Engineer: The target is a LysR family transcriptional regulator from Actinomycetes, with this sequence: MELRYLEYFVAVAEERSFTRAAARLHVVQSAVSAAIKTLERELRIEILRRTSREVALTEAGEVLLPRARAIIGGVREAIDAVDGVRGVVGGRYGWG

The starting minibinder is: STKKKVLKRLLKIIRRLGKYVYRVVKKRLKAKLKGGEDSEETEEEAKRVLKKVKKRFKKIFRKIKREADDADDDEAEEEAEEEE

The two are predicted to dock like this:
């Protein structure tokens, strides 16, 4: 939900391309674009600027990026901790 | 300031996200306990994981709140909230 929006934002910021971010995330580009728009609406400010030639962070995007990474990292740590309980994940051998 | 606005709104997102993640983690842990070996050690480990998750998000929230408070101390950045 909102985590996905942060993940998509980070991917676009790192790739500087909606197309490459979508490929990296294994989703369609329109899903990435929609997530960014939703996140910008919730923040009431643009976090990316798009010209015909490039994608770049706005000032707000620069503020958001390190905090988005921290939030995503915290969620991943939580999921990894769950996967470690009893080794049940090992029995099904899910990947992360 | 732009920084303060972004961080204040991010706090709202983090609060909702933290509650959501906690519920998802709790549900997954319950499913594992129900379908697997039900031992006191496994239940204690699950409780420690839930406590760590809650503590981690509290820490992220408090750090960002501190940064928001420090970013600009007295600009009343009162945007009309869209609350009716």
């Amino acid at each position: 939900m909102e985590l996905r929006y942060l993940e998509y934002f980070v991917a676009v910021a790192e790739e500087r391309s909606f197309t490459r971010a979508a490929a990296r995330l294994h989703v369609v580009q329109s899903a990435v674009s929609a997530a960014i728009k939703t996140l910008e609406r919730e923040l009431r400010i643009e976090i990316l600027r798009r010209t015909s030639r490039e994608v770049a962070l706005t000032e707000a995007g620069e503020v958001l990026l390190p905090r988005a990474r921290a939030i995503i990292g915290g969620v991943r740590e939580a999921i990894d901790a769950v996967d470690g309980v009893r080794g049940v994940v090992g029995g099904r051998y899910g990947w992360g | 300031s732009t920084k303060k606005k972004v961080l204040k709104r991010l706090l709202k997102i983090i609060r909702r996200l933290g509650k959501y993640v906690y519920r998802v983690v709790k549900k997954r842990l319950k499913a594992k306990l129900k379908g697997g070996e039900d031992s006191e050690e496994t239940e204690e480990e699950a409780k420690r994981v839930l406590k760590k998750v809650k503590k981690r998000f509290k820490k992220i929230f408090r750090k960002i709140k501190r940064e928001a408070d420090d970013a600009d101390d007295d600009e009343a950045e009162e945007e009309a909230e869209e609350e009716e």

Analyst: All structures here are computer models, and each effect on binding is predicted by evaluating a modelled interface, not measured.

Engineer: What does E81D do to the binder?

Analyst: Predicted affinity is about unchanged. Binder position 81 lies in a loop, where neither glutamate nor the shorter aspartate keeps hold of the target. The starting sequence remains the working design.

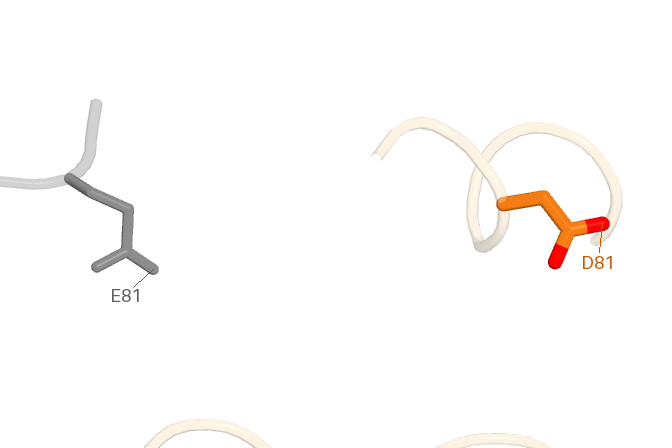
E81D, with the old binder laid onto the new pose and no target residue near enough to draw; close-ups show old side chains gray, new ones orange and target residues blue. Here and below, any dashes link polar atoms that lie close in one sampled model; a bond that most other predictions lack is treated as absent in the text.

Engineer: And T42V, in helix 2?

Analyst: It ranks about the same and is not kept. Threonine only grazes target V85 and R86, and valine grazes V85 alone, so exchanging a hydroxyl for a methyl probably has little to act on.

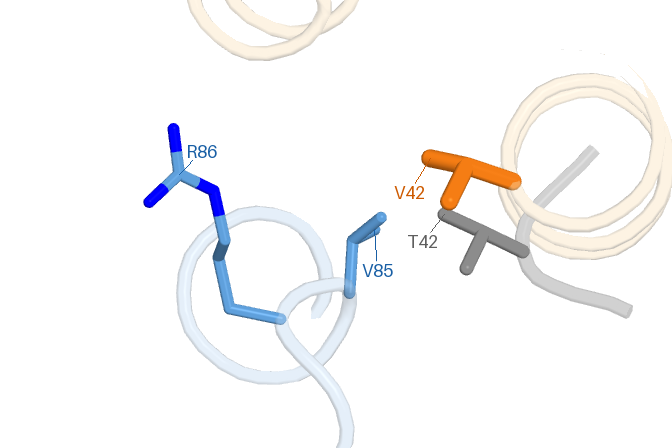
T42V with target V85 and R86.

Engineer: What about R16M, L17K and I60M together?

Analyst: That mutant is predicted to bind more weakly. In helix 1, R16M gives up salt bridges to target E2 and E42. L17K trades packing against target L3 for packing and a backbone hydrogen bond with M1. In helix 2, methionine at 60 still meets target I71. Other contacts shift too, so no single mutation can be blamed yet.

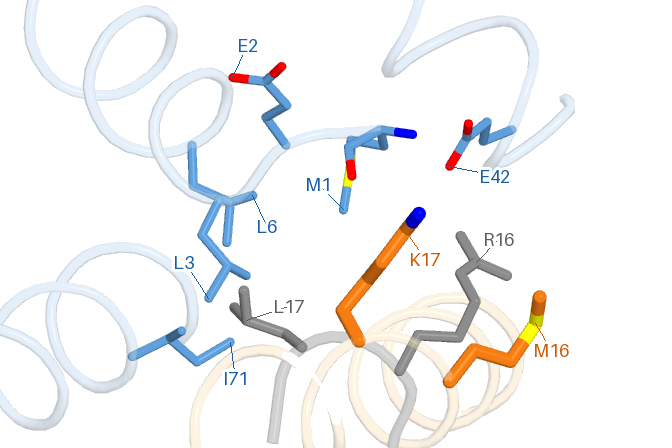
L17K and R16M with target M1, E2, L3, L6, E42 and I71.

Engineer: How does the combination of R28Q, F57H and E79I fare?

Analyst: It ranks level with the working design, which stays. Binder position 28 only brushes target V82 with either side chain, and 79 has no lasting contact. Histidine at 57 loses the phenylalanine's packing on target G74 and V75. The contacts don't explain why that shows no net cost.

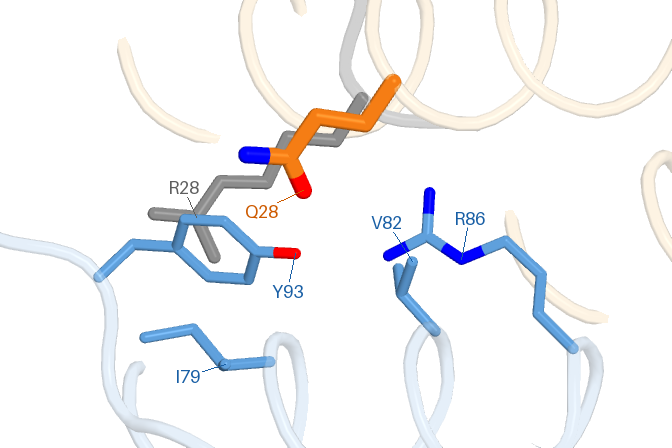
R28Q with target I79, V82, R86 and Y93.

Engineer: What happens with R16M alone?

Analyst: Predicted affinity decreases. Arginine pairs with target E2 and E42, while uncharged methionine finds no stable partner. This acidic patch seems to favor a positive side chain, and R16M may account for some of the earlier triple mutant's decline.

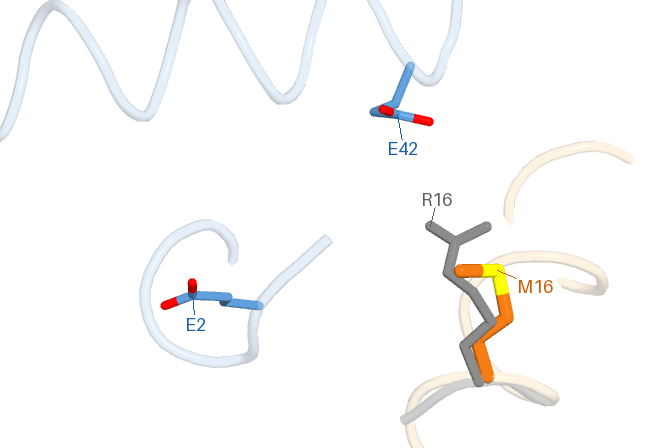
R16M with target E2 and E42.

Engineer: Suppose the binder takes T2V, E45Q and E75Q.

Analyst: It is predicted to bind more tightly and becomes the working design. Valine at 2 rests on target E59 and A60, as threonine does. Glutamine at 45 keeps the contact with target V85, and binder position 75 stays off the interface. A greasier residue at 2 or the removal of two negative charges could help, but the contacts show no clear gain and the mutations aren't separated.

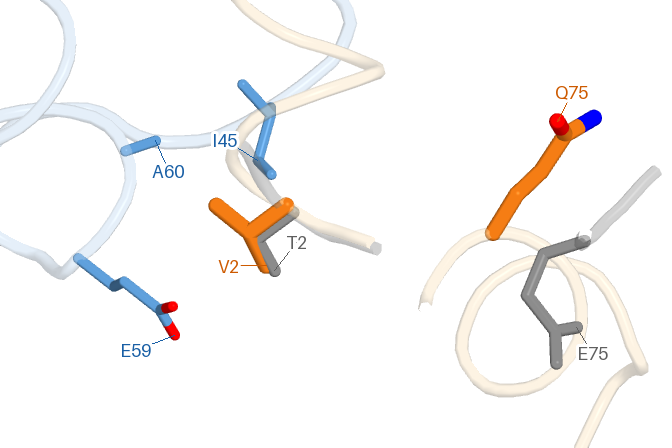
T2V and E75Q with target I45, E59 and A60.

Engineer: With those three in place, what does L10R do?

Analyst: The mutant is far less likely to bind, by the model, and no reliable bound arrangement emerges. Leucine at 10, in helix 1, nestles against target L64, R67 and I71. Arginine would presumably push a charge into that largely hydrophobic spot, beside a target residue that is already positive.

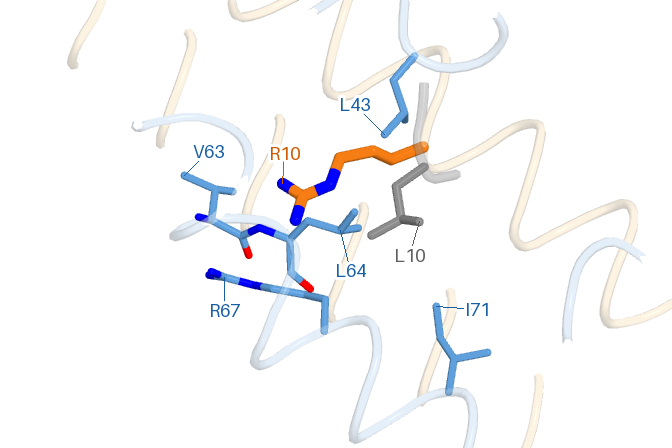
L10R, with the mutant laid onto the earlier design's pose, and target L43, V63, L64, R67 and I71.

Engineer: And L29M, farther along that helix?

Analyst: It ranks lower. Leucine touches both target V82 and V85, whereas methionine holds only V82. A new salt bridge between binder R28 and target D83 doesn't make up the difference. The branched leucine may fit the pair of valines better than a flexible, unbranched chain.

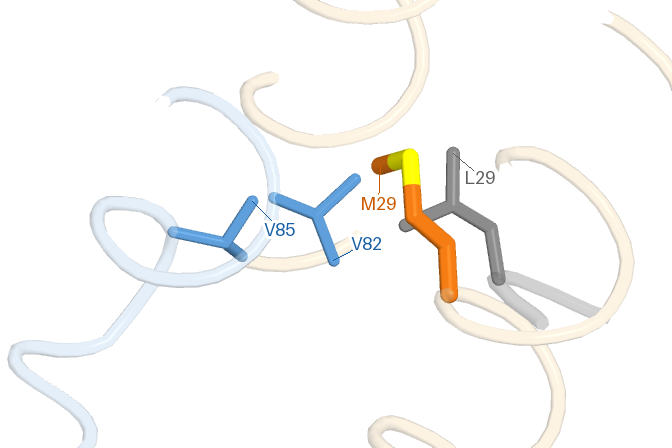
L29M with target V82 and V85.

Engineer: What if L29M comes with T42M and R56Y?

Analyst: Predicted affinity decreases here too. Methionine at 29 again misses target V85, and binder positions 42 and 45 lose touch with it as well. Tyrosine at 56, in helix 2, gives up a salt bridge with target E77, instead packing on G74 and hydrogen bonding to the backbone of A70 and G74. Since L29M ranks lower alone, the tyrosine's own effect is unclear.

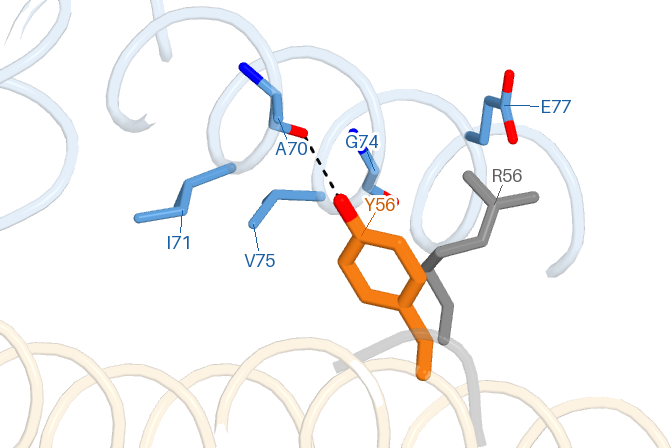
R56Y with target A70, I71, G74, V75 and E77.

Engineer: What does the model make of K12P?

Analyst: Predicted affinity increases, and K12P joins the working design. Neither lysine nor proline at this helix 1 position has a persistent target contact, so the contacts offer no explanation. Proline usually bends or destabilizes a helix, which makes this a poor basis for a general rule.

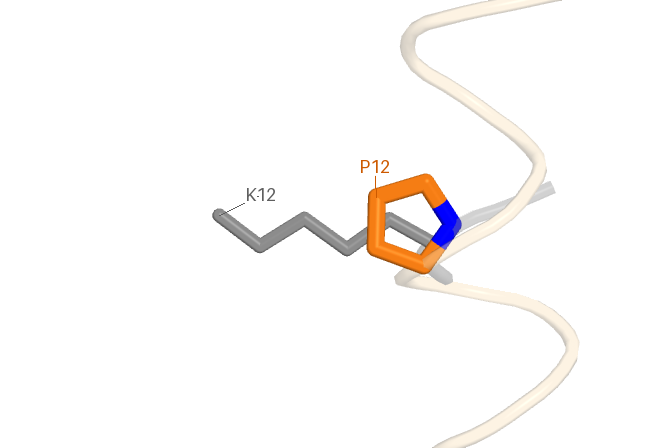
K12P, with no target residue near enough to draw.

Engineer: How about adding V6M, R56L and E78K?

Analyst: The binder is then predicted to bind more weakly. Methionine at 6, in helix 1, keeps target A60 and V63 and reaches L43 and L64, but loses I45. Leucine at 56 lies against target G74 and E77 without arginine's salt bridge. Binder position 78 stays clear of the target. Either the altered fit at 6 or the lost charge pair could be responsible.

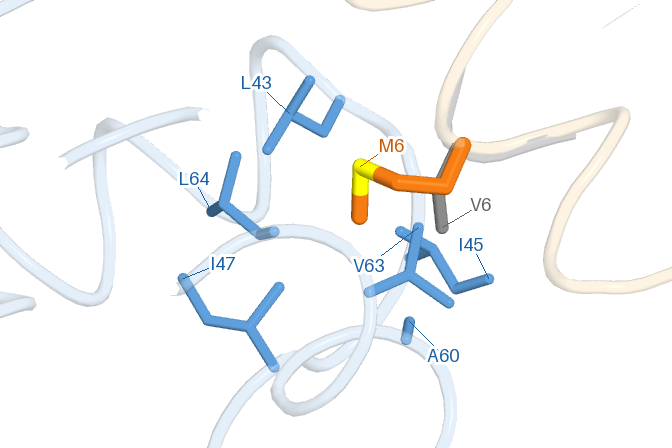
V6M with target L43, I45, I47, A60, V63 and L64.

Engineer: Does G36A make a difference?

Analyst: It ranks essentially the same and isn't adopted. The position is in the loop between the binder's helices, and neither glycine nor alanine engages the target.

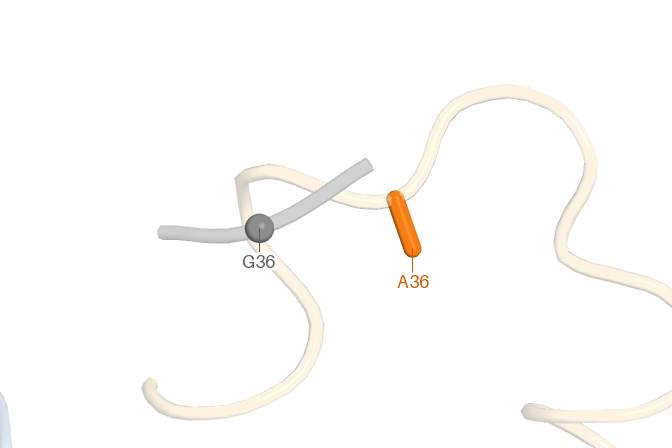
G36A, with the old binder laid onto the new pose and no target residue near enough to draw.

Engineer: And R9K, V53T and E81Y as a set?

Analyst: Predicted affinity holds about steady, so the working design stands. Lysine at 9 still packs on target L43 and remains near the like-charged R44, but loses arginine's hydrogen bonds to the backbone of both. Threonine at 53 loosens valine's contact with target A78, and binder position 81 again touches nothing. Binder R56 gains packing on target G74 and E77, which might offset the losses.

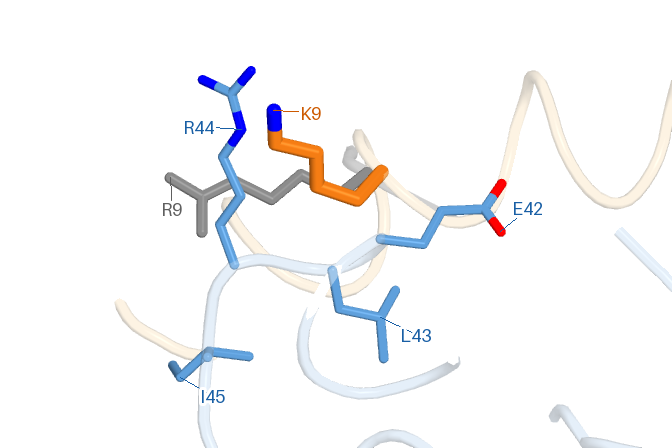
R9K with target E42, L43, R44 and I45.

Engineer: What comes of V6A, L17Q and K32M?

Analyst: This mutant is less likely to bind, by the model. Alanine at 6 keeps target A60 and gains L64, but loses I45 and V63. Glutamine at 17 replaces packing on target M1, E2 and L3 with a hydrogen bond to the M1 backbone. Methionine at 32 lies against target V85 and R86 but cannot make lysine's hydrogen bonds to the backbone of V82 and V85. Any of these helix 1 changes could contribute.

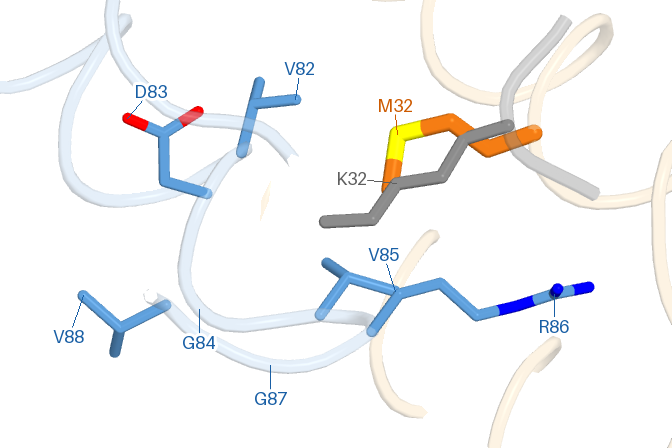
K32M with target V82, D83, G84, V85, R86, G87 and V88.

Engineer: What about K58R?

Analyst: Predicted affinity hardly moves, and lysine stays. The swap preserves the charge at a helix 2 position with no regular target partner. Binder K32 loses its hydrogen bond to target V85, at no evident cost.

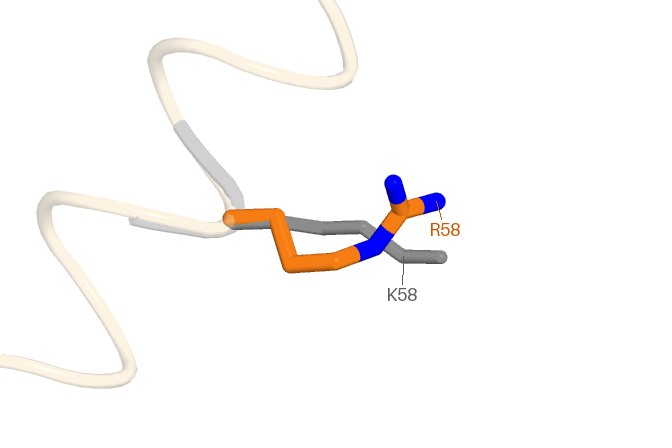
K58R, with no target residue near enough to draw.

Engineer: How does the binder take E67D?

Analyst: It ranks on a par with the working design and isn't kept. Aspartate, though shorter, still forms the salt bridge with target R67, so either acid seems to serve. Binder R16 loses its bridge to target E42 here, a caution against treating that one pair as essential.

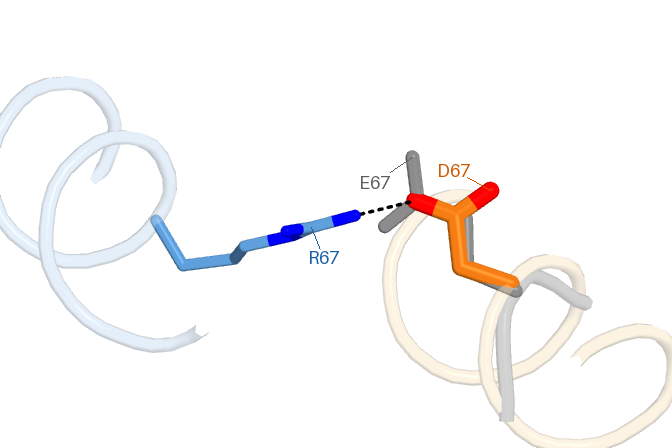
Binder mutation E67D with target R67.

Engineer: And F57M?

Analyst: The mutant is predicted to bind more weakly. Phenylalanine covers target G74 and V75, while methionine reaches only V75, and binder I60 loses target I71. A flat ring may suit the open surface that a glycine leaves. That is tentative, because the earlier mutant containing F57H loses both of the ring's contacts without ranking lower.

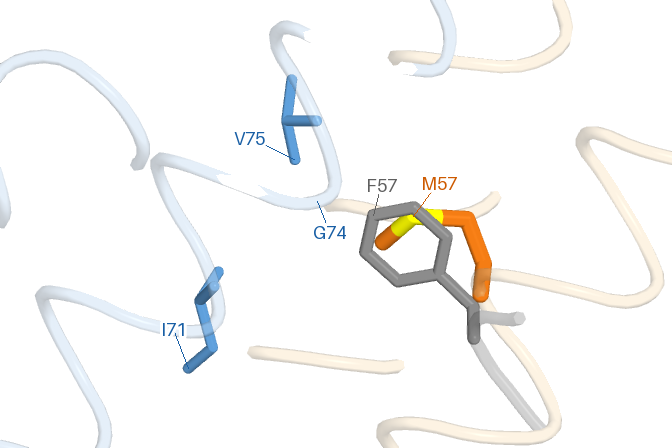
F57M with target I71, G74 and V75.

Engineer: What is the effect of I64Y?

Analyst: Predicted affinity is much the same, so isoleucine stays. Tyrosine, in helix 2, keeps the packing on target R67 and extends to I71, but binder I60 loses its own contact with I71. One contact may simply replace the other.

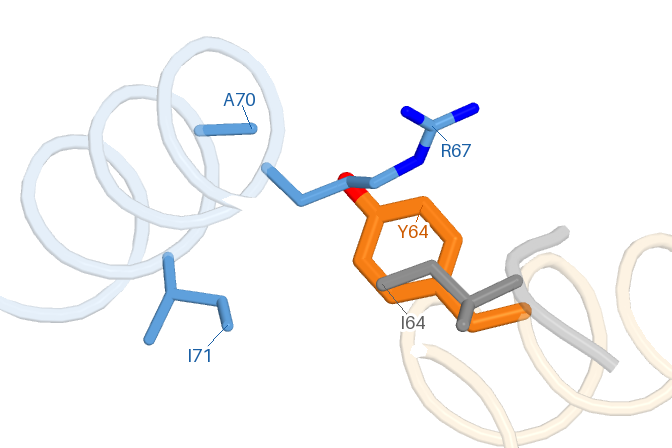
I64Y with target R67, A70 and I71.

Engineer: And I60L?

Analyst: It ranks about equal and isn't carried forward. Leucine retains target I71 and adds A70, suggesting that either branched hydrophobic side chain fits.

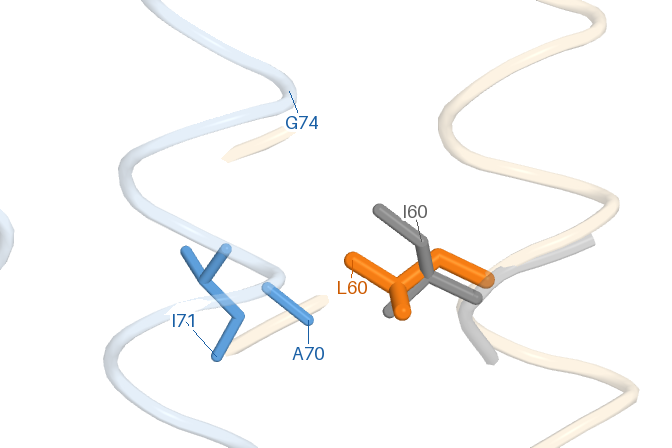
I60L with target A70, I71 and G74.

Engineer: Which design comes out best overall?

Analyst: The one carrying T2V, K12P, E45Q and E75Q. It ranks far higher than the start, with a confidently predicted interface, and its sequence is: SVKKKVLKRLLPIIRRLGKYVYRVVKKRLKAKLKGGEDSEETEEQAKRVLKKVKKRFKKIFRKIKREADDADDDQAEEEAEEEE

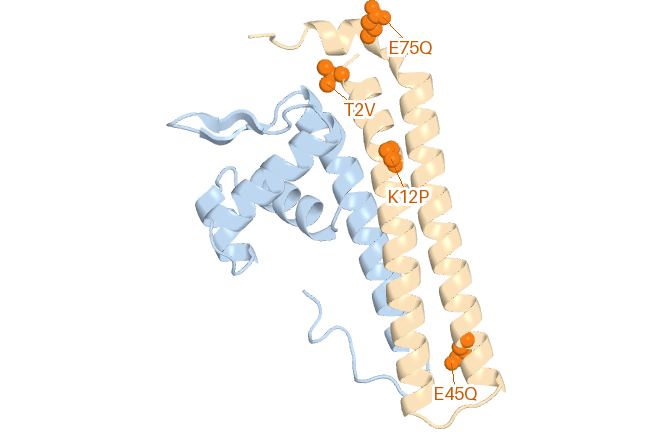
The whole final complex, with the target pale blue, the binder pale orange and side chains that differ from the start as orange spheres.

Engineer: What does this target want from a binder?

Analyst: The predictions favor two helices laying hydrophobic side chains along the target from A60 to V85. The clearest preference is at binder 10, where leucine meets target L64, R67 and I71 and arginine is the substitution to avoid. Leucine at 29, against target V82 and V85, and phenylalanine at 57, over G74 and V75, both outrank methionine. Valine at 6 and leucine at 17 look worth keeping, though their replacements appear only in combinations.

Among polar contacts, the predictions favor arginine at binder 16, near target E2 and E42, and accept either acid at 67, opposite target R67. Arginine at 56, beside target E77, has weaker support. Binder positions 60 and 64 tolerate some variation in hydrophobic shape, and the substitutions at 36, 58 and 81 matter little. The model also prefers the four retained mutations, although no clear new contact accounts for them, so added contacts alone are a poor guide to predicted affinity.